Side-chain changes in a minibinder against an Exiguobacterium SRPBCC family protein

The target, an SRPBCC family protein from Exiguobacterium: MGAVKSHVEGNTLVVERSFRASRELVFEAFSSPTHLESWWGPAGWKTEVRTFAFEPGGTWHYKMTCVDKNQGDYYGMESWGKSTFVEITPHRKIVYTDAFSDADGNINSDFPVMTITNEFLDIPHGTLLVSRSEFSDVESLEKVVETGAVEGFASQLERLDAIVSR

The starting design, a minibinder of 66 residues: MKREELLAFAKKYGLEDNLEKLEAAAVALGDRFESTLKRSSGKAAKEYAKQAVLYLSRRFGSFPRR

Co-folded model of the target and the binder:
């Protein structure tokens, strides 16, 4: 239970994982700033939510700080992100964009914006999360996967699982 | 951006441990990566390169350890 499966659809990376938790609990991990601070971001980085409005058109603005001394020059580095919720179907679906930003919430146009669609499906004894991440093109997706994107996302989802499972 | 050029940059700024991810970022960000890196210098260039590696890892990956 909980093995990550992935495949590619054009320029979209599809990642699937099952959870023993109810759909409502898994959904809450994506809709609660306290939960997001517990699981969002690369291993060794701490996420702090600055603002959070969980509604279509709402945003969340967050900082990630590297707190792992073993990551060399990255230790102490800050990076800001800003997401905009596009569509929310309670307990079923979240569509949002994710962008790099500065500390004031201005989007950093040096980096592309990613669109993510998370769907939450009932299965026997739990929930299937289907997460679709849209890249600029197939080559970009391939390079991100080559550097360990699926494994990194699986690691984040393991932390999410710890929050919602018994 | 040519591989030799990127390697020289990585050596100059102590980013050799991230060379594979820097190469991936150059592809993923396209012409924007090269133009932004080249109009930056010193500390600014290093910081942009580090953010580019983070762009690949932000949602998905983990950073290398030594």
């Amino acid at each position: 239970m909980g093995a990550v499966k992935s495949h590619v659809e054009g320029n979209t990376l599809v990642v699937e994982r099952s959870f023993r938790a109810s759909r409502e609990l898994v959904f809450e991990a994506f809709s609660s700033p306290t939960h997001l601070e517990s699981w969002w971001g690369p291993a060794g980085w701490k996420t702090e939510v600055r603002t959070f409005a969980f509604e279509p058109g709402g945003t969340w603005h967050y900082k990630m700080t590297c707190v792992d001394k073993n990551q060399g020059d990255y230790y102490g580095m800050e990076s800001w992100g800003k997401s905009t919720f596009v569509e929310i179907t309670p307990h079923r679906k979240i569509v949002y964009t994710d962008a790099f930003s500065d500390a004031d919430g201005n989007i950093n146009s040096d980096f592309p914006v990613m669109t993510i669609t998370n769907e939450f499906l009932d299965i026997p004894h739990g929930t299937l999360l289907v997460s679709r991440s849209e890249f600029s093109d197939v080559e970009s997706l391939e390079k991100v996967v080559e550097t360990g994107a699926v494994e990194g996302f699986a690691s984040q989802l393991e932390r999410l699982d710890a929050i919602v499972s018994r | 951006m040519k591989r030799e050029e990127l390697l020289a940059f990585a050596k100059k700024y102590g980013l050799e441990d991230n060379l594979e991810k820097l190469e991936a970022a150059a592809v993923a960000l396209g012409d924007r990566f090269e133009s932004t890196l080249k109009r930056s210098s010193g500390k600014a260039a290093k910081e942009y390169a580090k953010q580019a590696v983070l762009y690949l890892s932000r949602r998905f990956g983990s950073f290398p350890r030594r």

The site spanned target strands bearing Trp45, Tyr62, Met64, Ser79, Asp98 and Phe100, and a largely helical stretch from Glu139 to Gln156. Target loops added the rings of Tyr74, Phe111 and Pro112 and the acidic Asp73 and Asp110. The binder met this surface mainly with its second and fourth helices. All structures and changes in binding described here were computed, not measured.

The first variant was Tyr48Glu, in the binder's fourth helix, where the tyrosine lay against target Asp110 and Phe111. The model said this weakened the interface. The glutamate lost that packing and sat close to target Asp110, so removing the ring and bringing negative charges together may both have contributed.

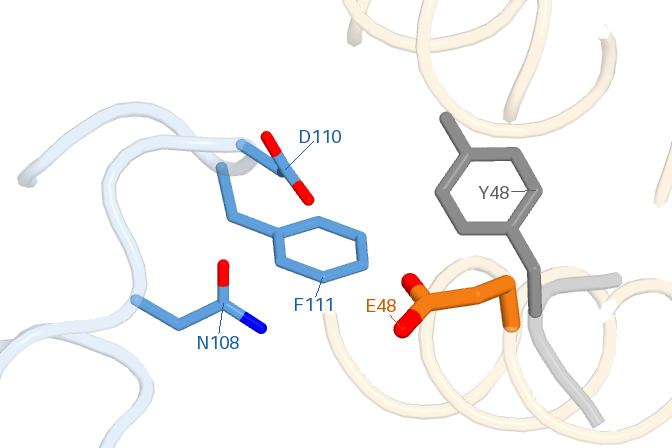
Tyr48Glu beside target Asn108, Asp110 and Phe111, with the old side chain gray, the new one orange and target residues blue. Dashes in these pictures mark polar contacts in a single prediction; only those that persist from model to model count as bonds in the text.

Tyr48Ala replaced the same ring, beside target Asp110 and Phe111, with a methyl group. It was predicted to impair binding. Alanine made no lasting contact with the target, and binder Ala28 lost its hold on target Ser140. Since an uncharged replacement also fell short, the tyrosine's packing seemed to matter in its own right.

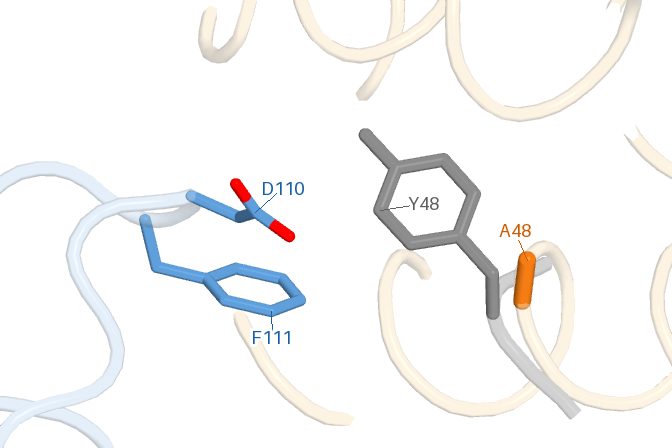
Tyr48Ala with target Asp110 and Phe111.

In the second helix, Lys21Phe changed a lysine that rested on target Thr147. If tested, it would be expected to come out level with the working design, which was still the starting sequence. Phenylalanine touched the same threonine, suggesting that a ring and the lysine's hydrocarbon stem served about equally there. The change was not kept.

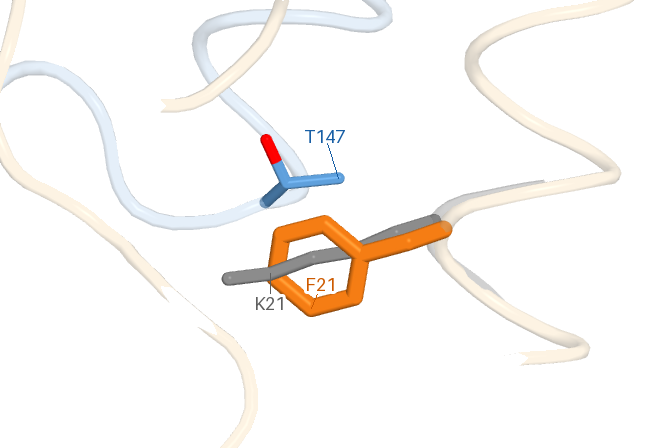
Lys21Phe next to target Thr147.

Tyr55Arg altered a fourth-helix residue nestled against target Phe100, Phe111 and Pro112. Predicted binding went down. Arginine still reached both phenylalanines and hydrogen-bonded to the backbone of target Pro112, but no longer packed against that proline. A flexible, charged chain was presumably a poorer match than tyrosine for this cluster of nonpolar rings.

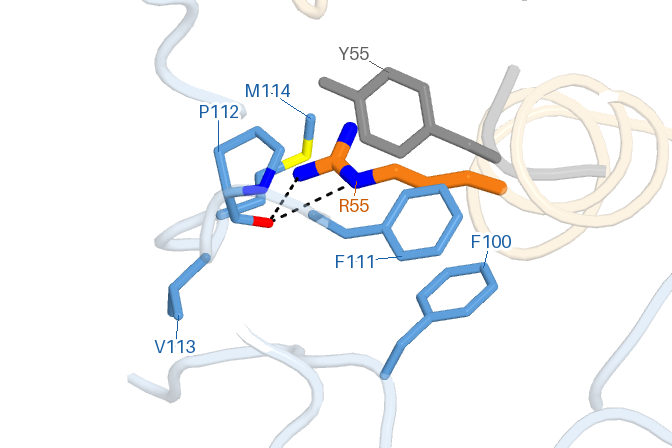
Tyr55Arg among target Phe100, Phe111, Pro112 and Met114.

Val27Ala shortened a second-helix side chain that touched target Glu139 and Lys143. Carrying it, the binder was about unchanged in modelled binding. Alanine kept only the lysine contact, while binder Leu56 met target Val144 and binder Ala28 left target Ser140. The valine's extra bulk appeared to add little, though it stayed in the working design.

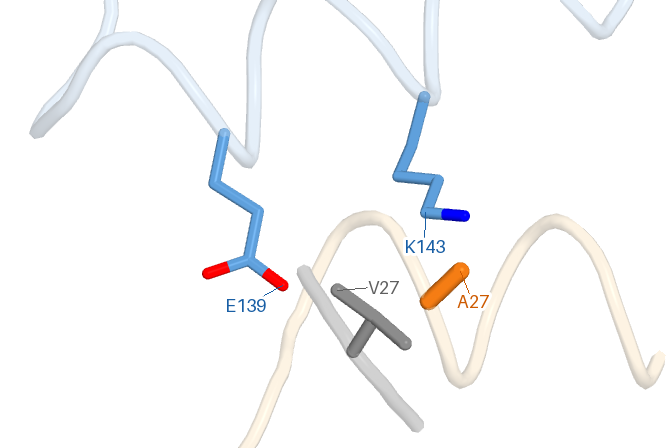
Val27Ala with target Glu139 and Lys143.

Gln51Lys/Arg59Tyr changed the fourth helix in two places. The glutamine had touched target Met77 and Phe111 and hydrogen-bonded to Ser79 and the Glu78 backbone. The arginine had lain against target Trp40, Ile116 and Phe153, with hydrogen bonds to Ser131 and, through its backbone, Gln156. The model said the pair left the interface about as strong as before. Lys51 retained only target Phe111, and Tyr59 rested on target Met114. The contacts did not explain why these losses cost so little, and neither change was carried forward.

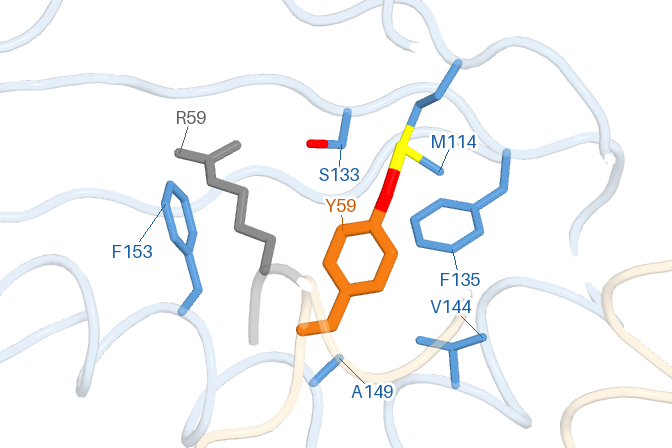
Arg59Tyr near target Met114, Phe135 and Phe153, with the old binder laid onto the new pose.

Phe60Thr, also in the fourth helix, replaced a ring surrounded by target Leu13, Met114, Phe135, Val144, Ala149 and Phe153, at a position with backbone hydrogen bonds to target Gly152 and Phe153. It was predicted to improve binding, and the variant became the working design. Threonine kept the target Ala149 contact and the backbone bond to Phe153, while binder Arg59 gained a salt bridge to target Asp98 and contact with Met114. The smaller residue may have let its neighbour settle more favorably, outweighing the lost packing.

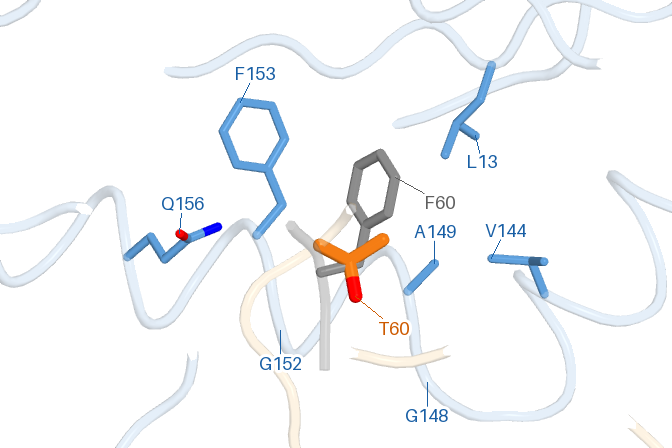
Phe60Thr with target Leu13, Val144, Ala149, Gly152 and Phe153.

On that background, Gln51Ala removed the amide that bonded to target Ser79 and the Glu78 backbone, from a side chain touching target Met77 and Phe111. In a test, it would be expected to fall behind the working design. Alanine reached only the phenylalanine, and binder Lys50 lost a salt bridge to target Asp73. The earlier lysine variant had shed the same hydrogen bonds without a net penalty, so their loss alone was an uncertain explanation.

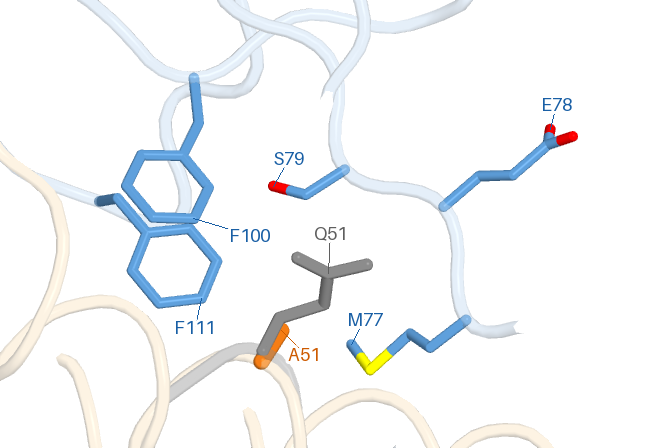
Gln51Ala beside target Met77, Glu78, Ser79 and Phe111.

Lys21Phe/Arg58Gln changed a lysine that now only grazed target Thr147, together with a fourth-helix arginine. The arginine had packed against target Met64 and Phe100 and hydrogen-bonded to Tyr62 and the backbones of Trp80 and Ala99. Computed binding went up, and both changes entered the working design. Phe21 settled on target Thr147, while Gln58 bonded to target Tyr62, Asp98 and the Ala99 backbone. Elsewhere, binder Asn18 bonded to target Tyr74 and binder Arg32 paired with target Asp110. The earlier neutral result for Lys21Phe hinted that the glutamine mattered, but the background had changed, so the gain could be assigned only to the pair.

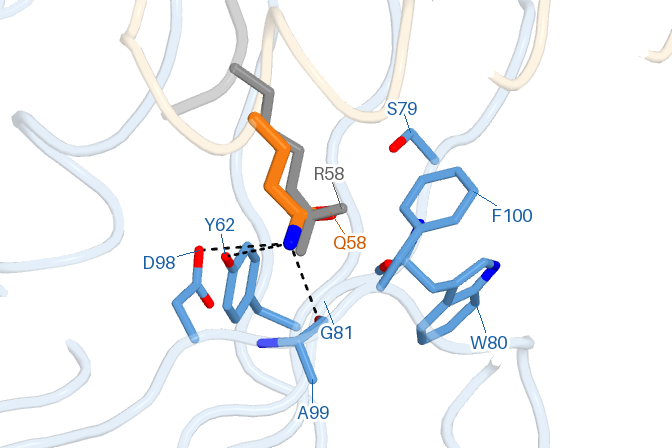
Arg58Gln among target Tyr62, Trp80, Asp98, Ala99 and Phe100.

Phe63Tyr added a hydroxyl to a ring in the binder's closing loop that lay against target Trp45, Gln71 and Tyr74. Carrying it, the binder was predicted to be greatly impaired relative to the working design. Tyrosine kept the glutamine contact but lost both aromatic partners. A hydroxyl is costly to bury without a hydrogen-bond partner, which may have displaced the ring.

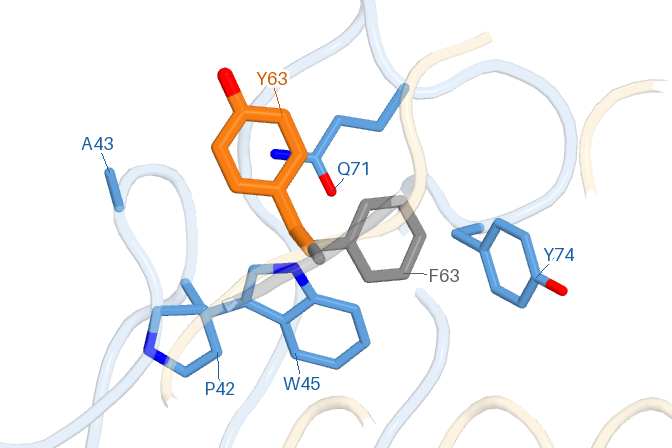
Phe63Tyr with target Trp45, Gln71 and Tyr74.

Thr60Lys put a long, charged side chain where threonine touched target Ala149 and shared a backbone hydrogen bond with target Phe153. The model said it weakened the interface severely. The binder shifted on the target, with Lys60 lying against target Trp40 and Gln156, and the recently gained bonds from binder Asn18 and Arg32 disappeared. Taken with the phenylalanine result, this suggested that the position suited a compact residue.

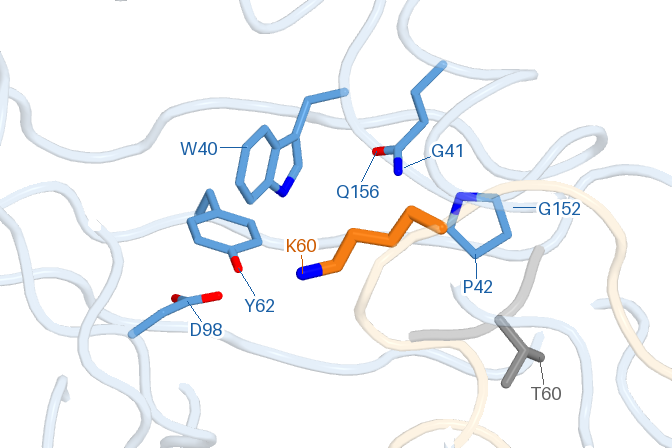
Thr60Lys near target Trp40, Gly152 and Gln156, with the old binder laid onto the new pose.

Ala28Val enlarged a second-helix residue that only brushed target Pro112 and Ser140. Modelled binding improved, and valine joined the working design. It packed against both residues, plausibly filling a gap between the target's loop and helix. Binder Arg59 also gained a salt bridge to target Asp98, a bond to the Ala99 backbone and contact with Phe100, so part of the benefit may have arisen at a distance.

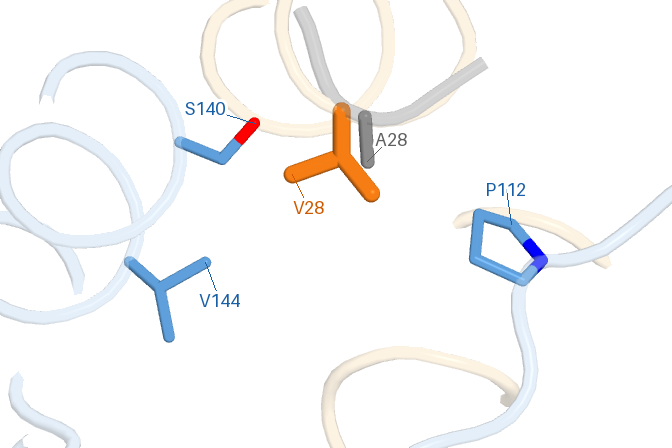
Ala28Val with target Pro112, Ser140 and Val144.

Leu54Tyr replaced a fourth-helix leucine seated against target Trp45, Tyr74 and Ser79. If tested, it would be expected to finish far behind the working design. Tyrosine reached target Pro42, Met64 and Phe100 but gave up Tyr74, while binder Val28 left target Pro112 and binder Arg32 lost its salt bridge. The larger ring seemed to fit only at the expense of other parts of the interface.

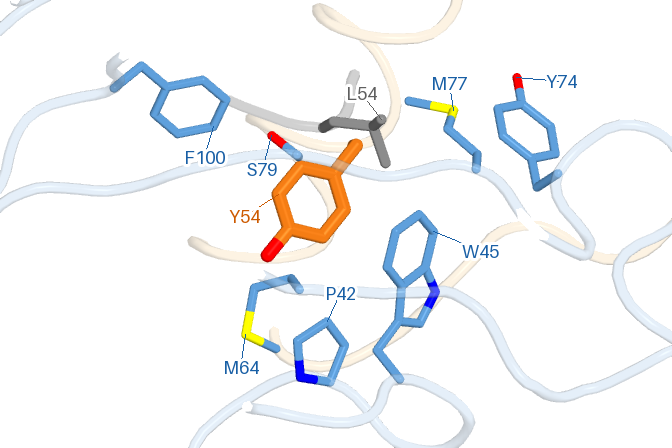
Leu54Tyr among target Pro42, Trp45, Met64, Tyr74, Ser79 and Phe100.

Val28Phe introduced a ring where valine met target Pro112 and Ser140. Predicted binding fell. Phenylalanine kept both partners and extended to target Met114, Phe135 and Val144, but binder Thr60 lost its backbone bond to target Gln156. The local contacts did not account for the decline, although valine's lead over both alanine and phenylalanine suggested a preference for intermediate size.

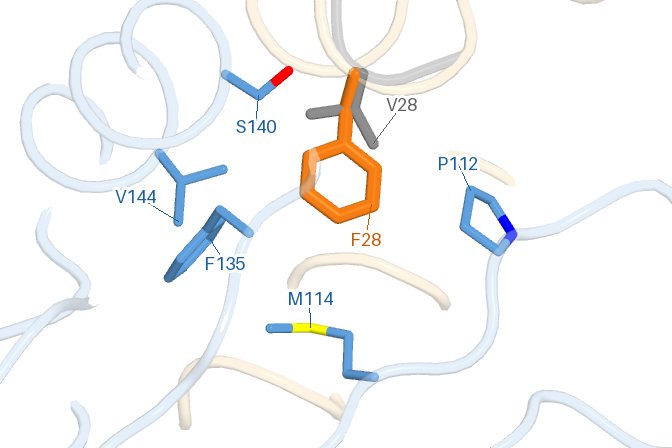
Val28Phe with target Pro112, Met114, Phe135, Ser140 and Val144.

Arg59Glu reversed the charge of a residue that formed a salt bridge with target Asp98, touched Phe100 and Met114, and bonded to the Ala99 backbone. Carrying it, the binder was roughly unchanged in computed binding, and arginine was retained. Glutamate lay against target Met114 and Asp98 despite the like charge. Binder Gln58 regained bonds to target Asp98 and Ala99, which may have offset the lost salt bridge.

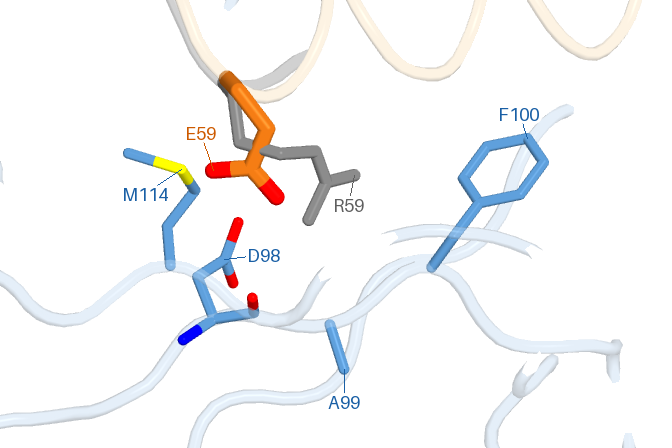
Arg59Glu beside target Asp98, Ala99, Phe100 and Met114.

Ser57His changed a fourth-helix serine in only glancing contact with target Pro42 and Met64. The model said the interface became much weaker. Histidine merely skimmed the proline, while binder Val28 lost target Pro112 and binder Arg59 lost target Ala99 and Phe100. Its bulk may have disturbed the seating of the helix, though its own contacts offered little explanation for so large a drop.

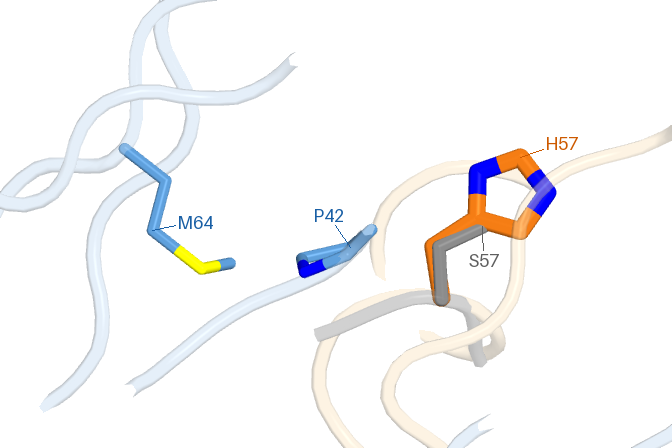
Ser57His near target Pro42 and Met64.

Gln51Asn/Tyr55Leu shortened two residues a helical turn apart. The glutamine by now touched only target Phe100, while the tyrosine lay against target Phe100, Phe111 and Pro112 and bonded to the proline's backbone. Together the changes were predicted to impair binding greatly. Asn51 had no stable partner, and Leu55 kept the phenylalanines but lost the proline entirely. That loss echoed Tyr55Arg, but the effects of the two changes could not be separated.

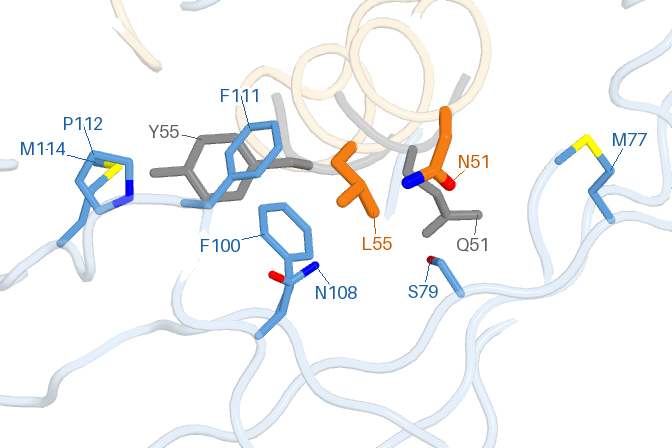
Gln51Asn/Tyr55Leu with target Met77, Phe100, Phe111 and Pro112.

Gln51Ser placed a small polar residue where glutamine rested on target Phe100. In a test, it would be expected to match the working design. Serine preserved that contact, so the full glutamine side chain appeared dispensable on this background. The change was not adopted.

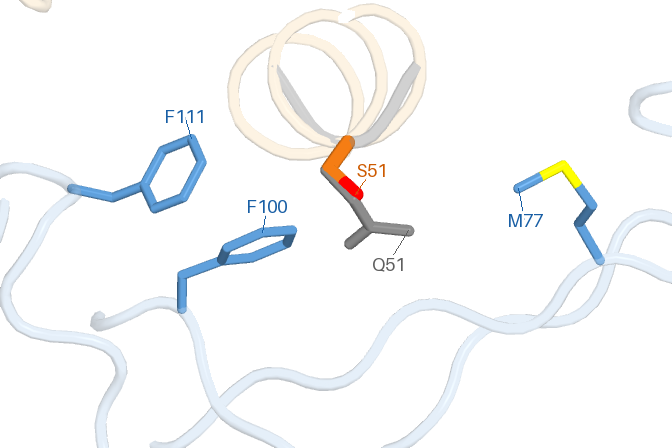
Gln51Ser with target Met77, Phe100 and Phe111.

The best design overall carried Lys21Phe/Ala28Val/Arg58Gln/Phe60Thr. It was predicted to bind far better than the starting design, and its interface was modelled with confidence.

Its sequence: MKREELLAFAKKYGLEDNLEFLEAAAVVLGDRFESTLKRSSGKAAKEYAKQAVLYLSQRTGSFPRR

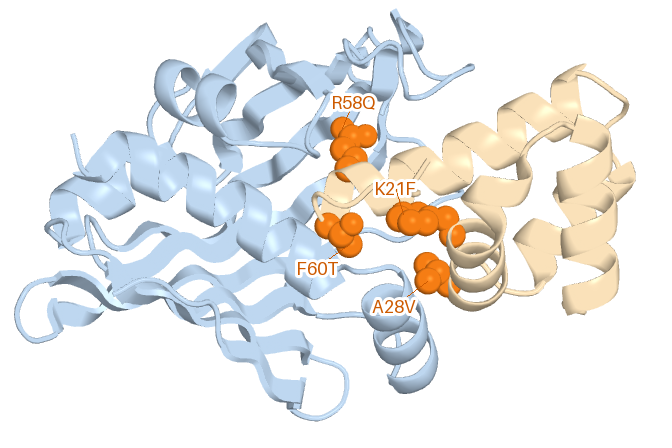
The whole final complex, with the target pale blue, the binder pale orange and the side chains that differ from the start as orange spheres.

The predictions favored a binder that met the target's aromatic patches with well-fitted, largely nonpolar side chains: Leu54 and Phe63 against target Trp45 and Tyr74, and Tyr55 against target Phe100, Phe111 and Pro112. Tyrosine was also preferred at binder position 48, at least in the starting design. Size appeared important at binder positions 28, 57 and 60, where the preferred residues were a medium-sized valine, a small serine and a compact threonine. A hydrogen-bonding Gln58 facing the target's strands was favored in combination with Phe21, while binder positions 27 and 59 tolerated the substitutions tried, and position 51 accepted serine although alanine had fared worse earlier.

The predictions argued against glutamate or alanine at binder position 48, arginine at 55, lysine at 60, a hydroxyl on the ring at 63, and rings at 28, 54, 57 or 60. Touching more of the target did not reliably improve modelled binding, and the favored side chains seemed to be those that fitted their own space while leaving the rest of the binder well seated.